# Nanobody mutants against a putative rhodanese-related sulfurtransferase

The target is a putative rhodanese-related sulfurtransferase from Campylobacterales.

Target sequence: MNKLINLYPNEVEKLIDKNIIMIDVRRESEFYSTGIIKNSIPLTFFDDFGNYDIENWMNEFQKYVKSKDQEFVLICAHANRTRSIGNFLIDQGYTNVSHLYGGIAYWLDEGKETLAYKKS

Starting nanobody, numbered sequentially along the chain: AVQLQASGGGFVQPGGSLRLSCAASGFTSDITYMGWFRQAPGKEREFVSAISLRSGNTYYADSVKGRFTISRDNSKNTVYLQMNSLRAEDTATYYCAAAEFWDYDFLGKSYWGQGTQVTVSS

Co-folded model of the target and the binder:
């Protein structure tokens, strides 16, 4: 049975320079507020009003995660959004779904680094 | 139109059991979850349990884990909530819900049935 995997900040830190897709699902204002983890891909799931578009988000997500067996890590502020999104992906058949335990908040509490967000 | 009919509520003593049912009709292909929320008077509606219609995976709030079991009868489009070891704090109106995406904080689009009352009192 596939379950959402909790990765602690020190475990995610070891993945920064690997070929592992890391998706930050937070809003753009949050990217500016805290920065983002090095090499993570900003891909907002919930807009400022709490709305989402599953079809569009999945189309963008699938540009980075190209098979259901591919490992990836989801990131949000406190791991609440990534619990929901991660379970949804598992229920769609993804077999290698992880998320950052405690989100960016715990990452920062543990003294880990983020990079300033620059919109291209 | 999606319609959800919840039933099976009632009065029960602490430690007792009840089984709720939710019969569904009119589903569109994008509905992939069914589950239960509850609301006690003066409190916000809270997540209880959900089941994925695609994977069969089940999810539970911490407060009910080990006591409540969600299950599904695919042939009848019916979801059940078996509630064991009931406590006074389980007293609430229980609502069946269906959605494309299940947000445990109840964000996004979902369909709701009418509630069924569960009262746990000595």
């Amino acid at each position: 049975m596939n379950k959402l995997i909790n990765l602690y900040p020190n475990e995610v830190e070891k993945l920064i320079d690997k070929n592992i897709i890391m998706i930050d699902v937070r809003r753009e204002s949050e990217f500016y507020s805290t920065g983002i983890i090095k090499n993570s891909i900003p891909l907002t799931f919930f807009d400022d009003f709490g709305n989402y578009d599953i079809e569009n988000w999945m189309n963008e997500f699938q540009k980075y995660v190209k098979s259901k067996d591919q490992e990836f890590v989801l990131i949000c502020a406190h791991a609440n959004r990534t619990r929901s999104i991660g379970n949804f992906l598992i229920d769609q058949g993804y077999t290698n779904v992880s998320h950052l335990y405690g989100g960016i908040a715990y990452w920062l509490d543990e003294g880990k680094e983020t990079l300033a967000y620059k919109k291209s | 139109a999606v319609q959800l009919q919840a039933s099976g509520g009632g009065f029960v003593q602490p430690g007792g059991s009840l089984r709720l049912s939710c019969a569904a009709s009119g589903f569109t292909s994008d509905i992939t979850y069914m589950g239960w929320f509850r609301q006690a008077p003066g409190k916000e509606r809270e997540f209880v349990s959900a089941i994925s219609l695609r994977s069969g995976n089940t999810y539970y709030a911490d407060s009910v884990k080990g006591r409540f079991t969600i299950s599904r009868d695919n042939s009848k489009n019916t979801v059940y909530l078996q509630m064991n070891s009931l406590r006074a704090e389980d007293t609430a109106t229980y609502y069946c819900a269906a959605a494309e995406f299940w947000d445990y904080d109840f964000l996004g689009k979902s369909y709701w049935g009418q509630g069924t009352q569960v009262t746990v009192s000595s």

All structures and outcomes here come from computation, and none has been measured.

## The CDR3 edge

What happens when the binder takes D105E and F106G together? Neither original residue keeps a steady contact with the target. The pair is favored by the calculation and becomes the parent sequence, the design on which further mutants are built and against which they are compared.

E105 just grazes target N80, G106 makes no lasting contact, and binder Y33 loses its packing against target F88. The longer acid may reach the target more easily, or removing an unengaged ring may help the loop settle, but the two effects cannot be separated.

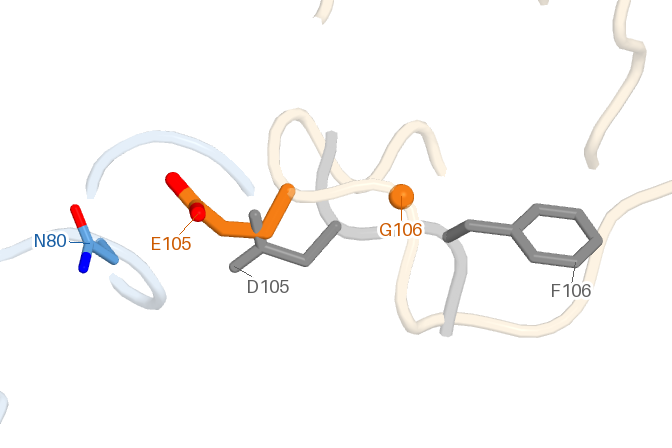
D105E and F106G are shown with target N80, with old side chains in gray, new ones in orange and target residues in blue. Dashes in these pictures mark polar contacts in a single prediction; the text goes by what most predictions agree on, which may be fewer bonds.

## Around target D91 and the hydrophobic patch

How does Y33F fare in CDR1? Binder Y33 rests against target D91 and hydrogen-bonds to it. The mutant is far inferior by the score and is set aside. The model cannot place it on the target with confidence. Since phenylalanine lacks only the hydroxyl, the bond from that group to the aspartate probably matters a great deal.

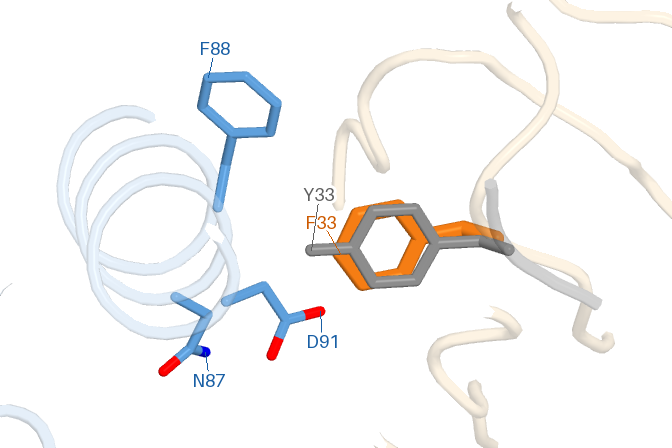
Y33F is shown with target N87, F88 and D91.

What does S55R do in CDR2? Binder S55 also touches target D91 and forms a hydrogen bond with it. The calculation strongly disfavors the mutation, so serine stays.

R55 still lies against D91 but loses the bond, while binder E105 gains one to target N80. An opposite charge does not guarantee a salt bridge: the short serine probably puts its donor where the long arginine cannot.

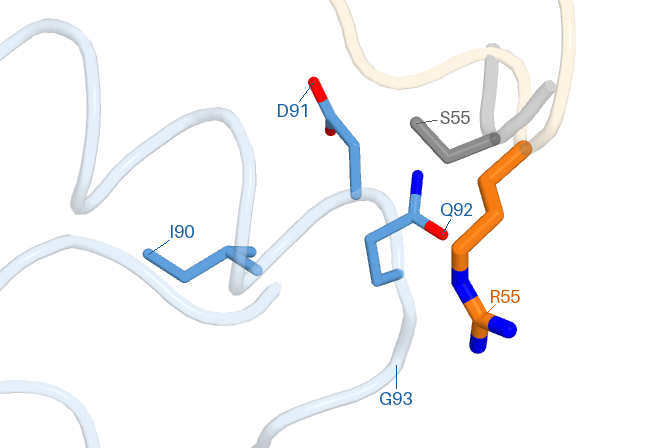
S55R is shown with target I90, D91, Q92 and G93.

What follows from combining N57M with F101W? Binder N57, in CDR2, is another hydrogen-bond partner of target D91. Binder F101, in CDR3, sits in a largely hydrophobic patch formed by target F45, F46, Y52, I54, S84, I85 and F88. This mutant scores far below the parent sequence and is dropped.

No reliable binding arrangement emerges. Methionine cannot replace the amide as a donor, and tryptophan may be too large for the patch, so either mutation or both could be responsible.

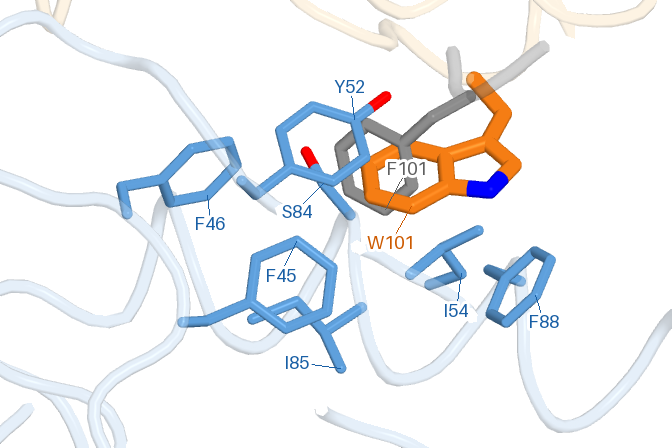
F101W is shown among target F45, F46, Y52, I54, S84, I85 and F88.

How do Y59S and E100I perform together? Binder Y59, in CDR2, lies against target N87 and D91 and hydrogen-bonds to the latter, while binder E100, in CDR3, touches target I54. The pair is heavily disfavored, and neither mutation is kept.

The predicted complex is too uncertain to show new contacts. Serine retains a hydroxyl but probably lacks the reach of tyrosine, and isoleucine brings a branched, uncharged side chain into the loop. Their separate costs are unknown.

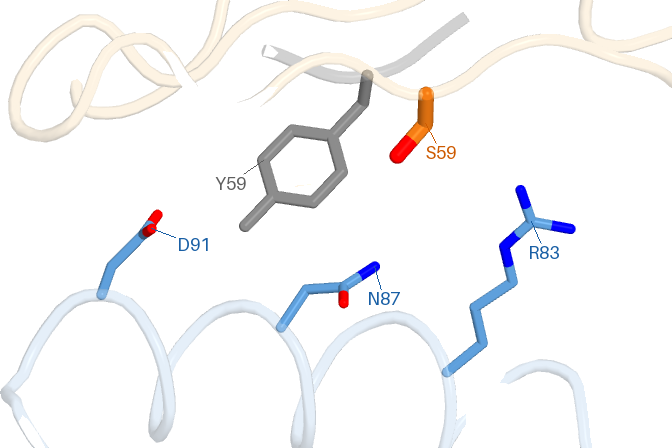
Y59S is shown with target R83, N87 and D91.

What about E100W alone? It replaces the binder glutamate beside target I54 with a large aromatic group. By the score it is much inferior, and E100 remains. The model finds no convincing placement for this mutant. Both hydrophobic replacements at this position appear in disfavored mutants, which suggests a preference for a flexible, polar side chain despite the nonpolar neighbor.

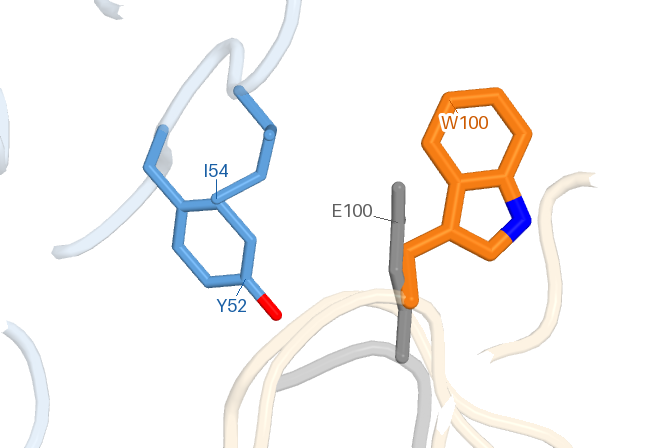
E100W is shown with target Y52 and I54.

## CDR2 beside target D91 and Q92

How does R54K compare with the parent sequence? Binder R54 leans against target Q92. Lysine is superior by the score, and it joins E105 and G106 in the parent sequence.

K54 keeps both the positive charge and the packing, and it adds a hydrogen bond to Q92. Its compact amino group may meet the glutamine amide more readily than the broad guanidinium group does.

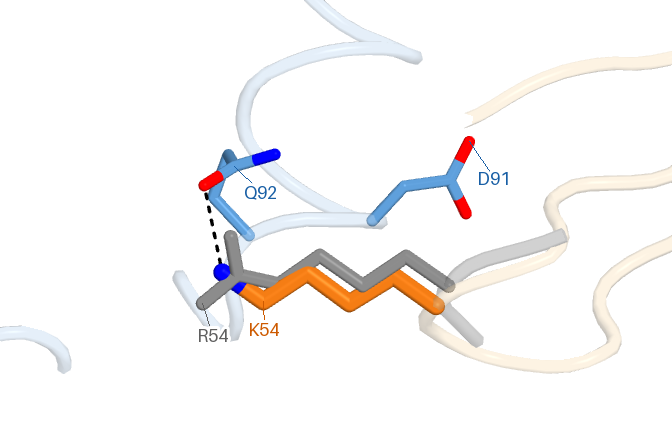
R54K is shown with target D91 and Q92.

What is the effect of S52A with G106L? Binder S52 sits against target D91, whereas G106, over in CDR3, has no regular partner. The calculation strongly disfavors the pair, and the parent sequence stands.

A52 still touches D91, and L106 brushes target F46 and S84. Binder D103 gains packing and a hydrogen bond with target S84, and binder K109 gains a backbone hydrogen bond with target Y52. However, binder Y59, F101 and Y104 lose their packing against target N87, I85 and S84, respectively. The leucine may shift CDR3, or the serine hydroxyl may be needed to organize CDR2. In either case, the new contacts do not make up for the change.

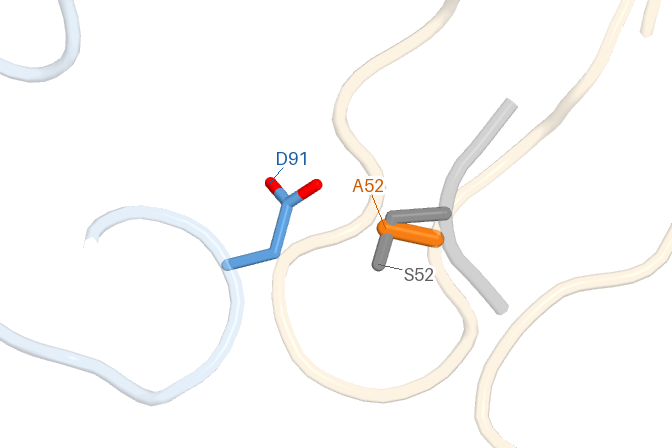
S52A is shown with target D91.

## Along the target helix from R83 to D91

What does Y104R do in CDR3? Binder Y104 lies across target R83 and S84 and hydrogen-bonds to target N87. The mutant is far inferior by the score and is not retained. Its position on the target is uncertain. Arginine removes the ring and would bring a positive charge close to R83, both plausible costs.

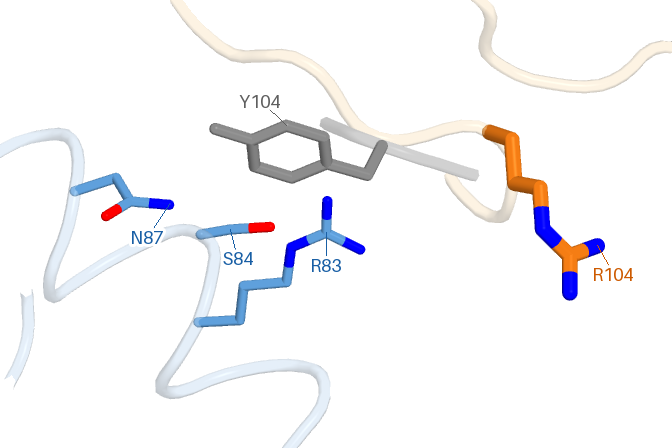
Y104R is overlaid on the parent's pose, with target R83, S84 and N87.

How does Y104E fare when paired with S55K? In the parent sequence, these binder positions hydrogen-bond to target N87 and D91, respectively, and both pack against the helix. The combination is heavily disfavored and is discarded.

The model offers no dependable complex, even though each new charge is opposite to that of a nearby target residue, R83 or D91. As with S55R, shape and hydrogen-bond geometry seem to count for more than charge matching, although neither mutation is tested alone.

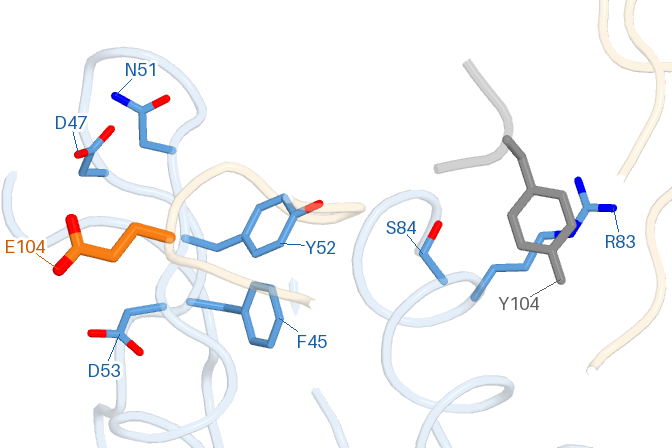
Y104E is overlaid on the parent's pose, with target residues including F45, Y52, R83 and S84.

What happens with S55A and N57H in CDR2? Both original residues hydrogen-bond to target D91, and by this stage binder N57 also touches target M1. The mutant scores far below the parent sequence, which is left unchanged.

H57 keeps the bond and packs against target M1, I90 and D91. A55 touches D91 but no longer bonds to it, and binder K54 loses both its bond and its packing with target Q92. The missing serine hydroxyl is a likely cause, consistent with the other mutants at position 55, but the bulkier histidine could also displace the loop.

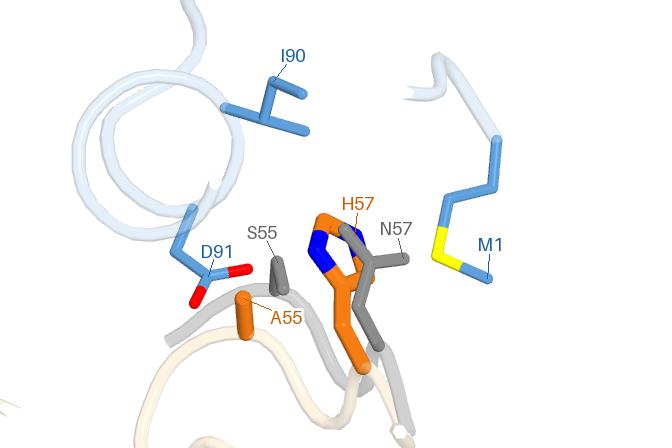
N57H and S55A are shown with target M1, I90 and D91.

Where does Y33A rank? It removes both the ring and the hydroxyl of the binder tyrosine that packs and bonds with target D91. The calculation disfavors it by a wide margin, so Y33 stays. No trustworthy placement is found. Together with Y33F, this suggests that the position needs a hydroxyl held out toward the aspartate.

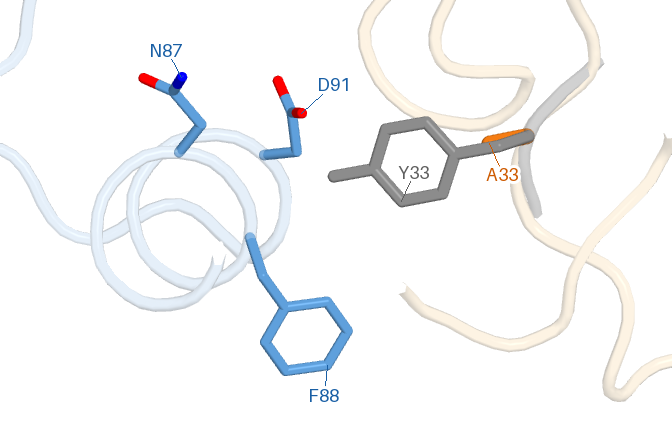
Y33A is overlaid on the parent's pose, with target N87, F88 and D91.

## CDR3 and the surface around target Y52

What comes of G108Q? Binder G108 has no persistent contact with the target. The mutant is much inferior by the score, and glycine is kept.

The modelled complex becomes unreliable, and the contacts do not explain why. Glycine may allow a backbone turn or a close fit that a side chain would disturb.

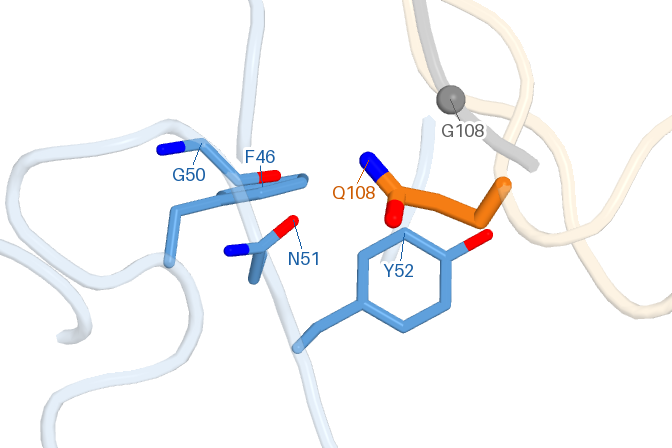
G108Q is overlaid on the parent's pose, with target F46, G50, N51 and Y52.

How does F101I compare? The binder's phenyl ring occupies the patch made by target F45, F46, Y52, I54, S84, I85 and F88. Isoleucine is favored by the calculation and enters the parent sequence.

I101 keeps all of those partners except F46. Elsewhere, binder Y33 regains its packing with target F88, binder E100 reaches target Y52, and binder K109 meets target N51. A smaller hydrophobic side chain may let the surrounding loops sit closer. That reading also fits the low rank of the mutant containing F101W.

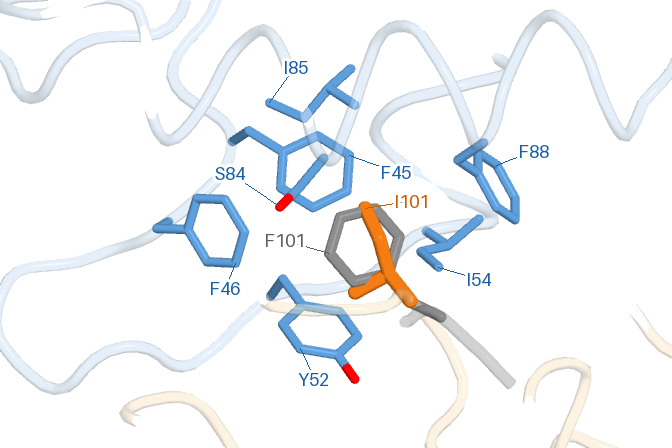
F101I is shown among target F45, F46, Y52, I54, S84, I85 and F88.

## The helix contacts and the CDR2 rim

What is the effect of S52P? Binder S52 rests against target D91. Proline is strongly disfavored and is not carried forward.

P52 still touches D91, but packing is lost between binder K54 and target Q92, and between binder K109 and target N51. Proline restricts the backbone and may reshape CDR2. Like alanine, it also lacks the hydroxyl, which could help hold the loop in position.

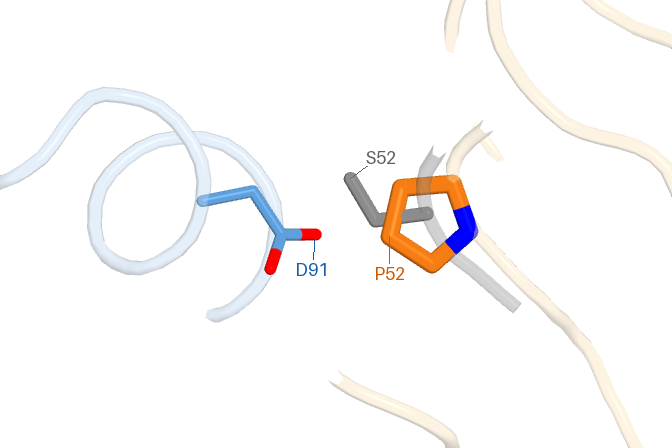
S52P is shown with target D91.

How does Y104L perform? The binder tyrosine covers target R83 and S84 and bonds to target N87. Leucine is far inferior by the score, so Y104 remains.

The model cannot settle on a bound arrangement. Positive, negative and nonpolar replacements all appear in strongly disfavored mutants, so the site probably depends on tyrosine's combination of a flat ring and a hydrogen-bonding tip.

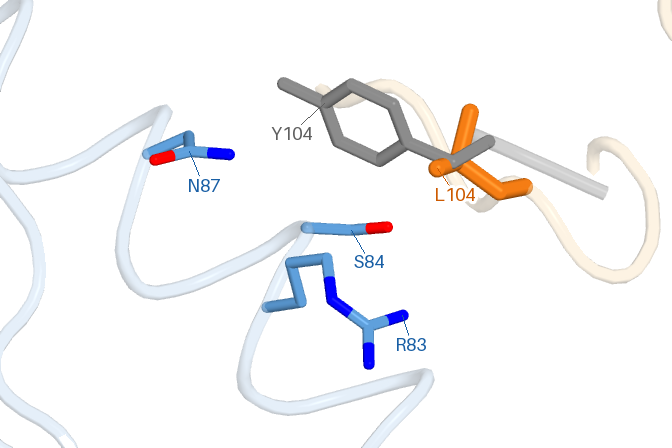
Y104L is shown with target R83, S84 and N87.

What does T58R change in CDR2? Binder T58 makes only glancing contact with target M1. The mutant is about level by the score, and the parent sequence keeps threonine. R58 likewise only skims M1, which suggests that this side chain points mostly into solvent, although both of its neighbors bond to target D91.

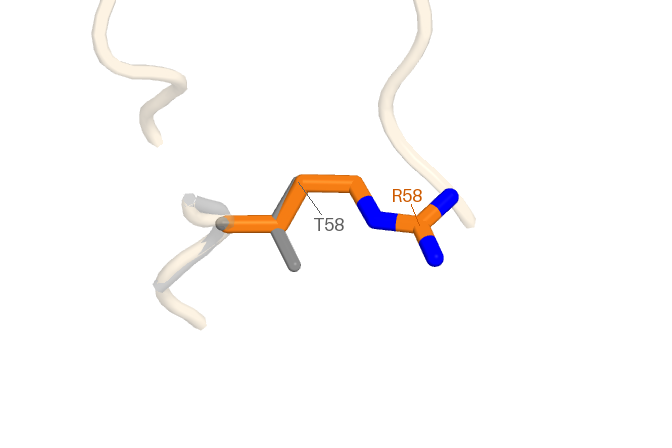
T58R is shown with no target residue near enough to be drawn.

## The whole interface

The best design overall carries R54K, F101I, D105E and F106G. It is far superior to the starting nanobody by the score, and its interface is predicted with confidence.

Final sequence: AVQLQASGGGFVQPGGSLRLSCAASGFTSDITYMGWFRQAPGKEREFVSAISLKSGNTYYADSVKGRFTISRDNSKNTVYLQMNSLRAEDTATYYCAAAEIWDYEGLGKSYWGQGTQVTVSS

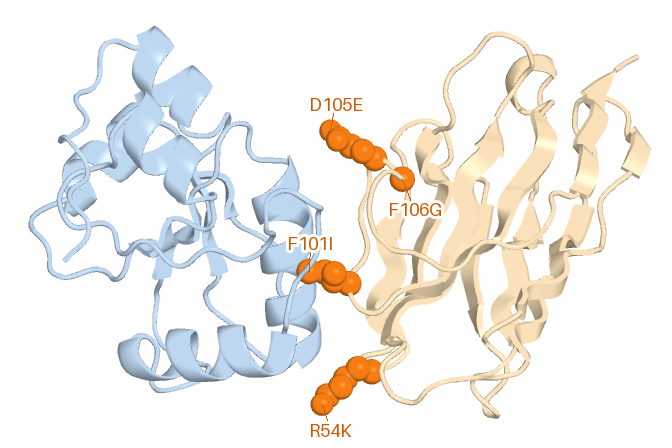
The final complex is shown with the target in pale blue, the binder in pale orange and the side chains that differ from the start as orange spheres.

The predictions favor a binder that surrounds target D91 with neutral hydrogen-bond donors: Y33, S55, N57 and Y59, with a small S52 packed alongside. The evidence is most direct for Y33 and S55, which are each mutated alone. Next to target Q92, lysine is preferred to arginine at binder position 54, although the final model shows only packing there and no hydrogen bond.

In CDR3, the predictions favor a moderately sized hydrophobic residue, I101, in the patch around target F45, I85 and F88. Binder E100 lies beside it against target Y52 and I54, and binder Y104 spans target R83, S84 and N87. The final model adds hydrogen bonds from the binder's W102 backbone to target S84, from binder E105 to target N80 and from binder K109 to target N51. E105 and G106 are supported only as a pair, while position 58 accepts arginine with little effect.

To preserve predicted binding, avoid removing the hydroxyls around target D91, replacing binder S55 or Y104 with charged residues, and putting bulky aromatics such as tryptophan at positions 100 and 101. Keep serine at 52 and glycine at 108, where the shape of the loop may matter more than any direct contact.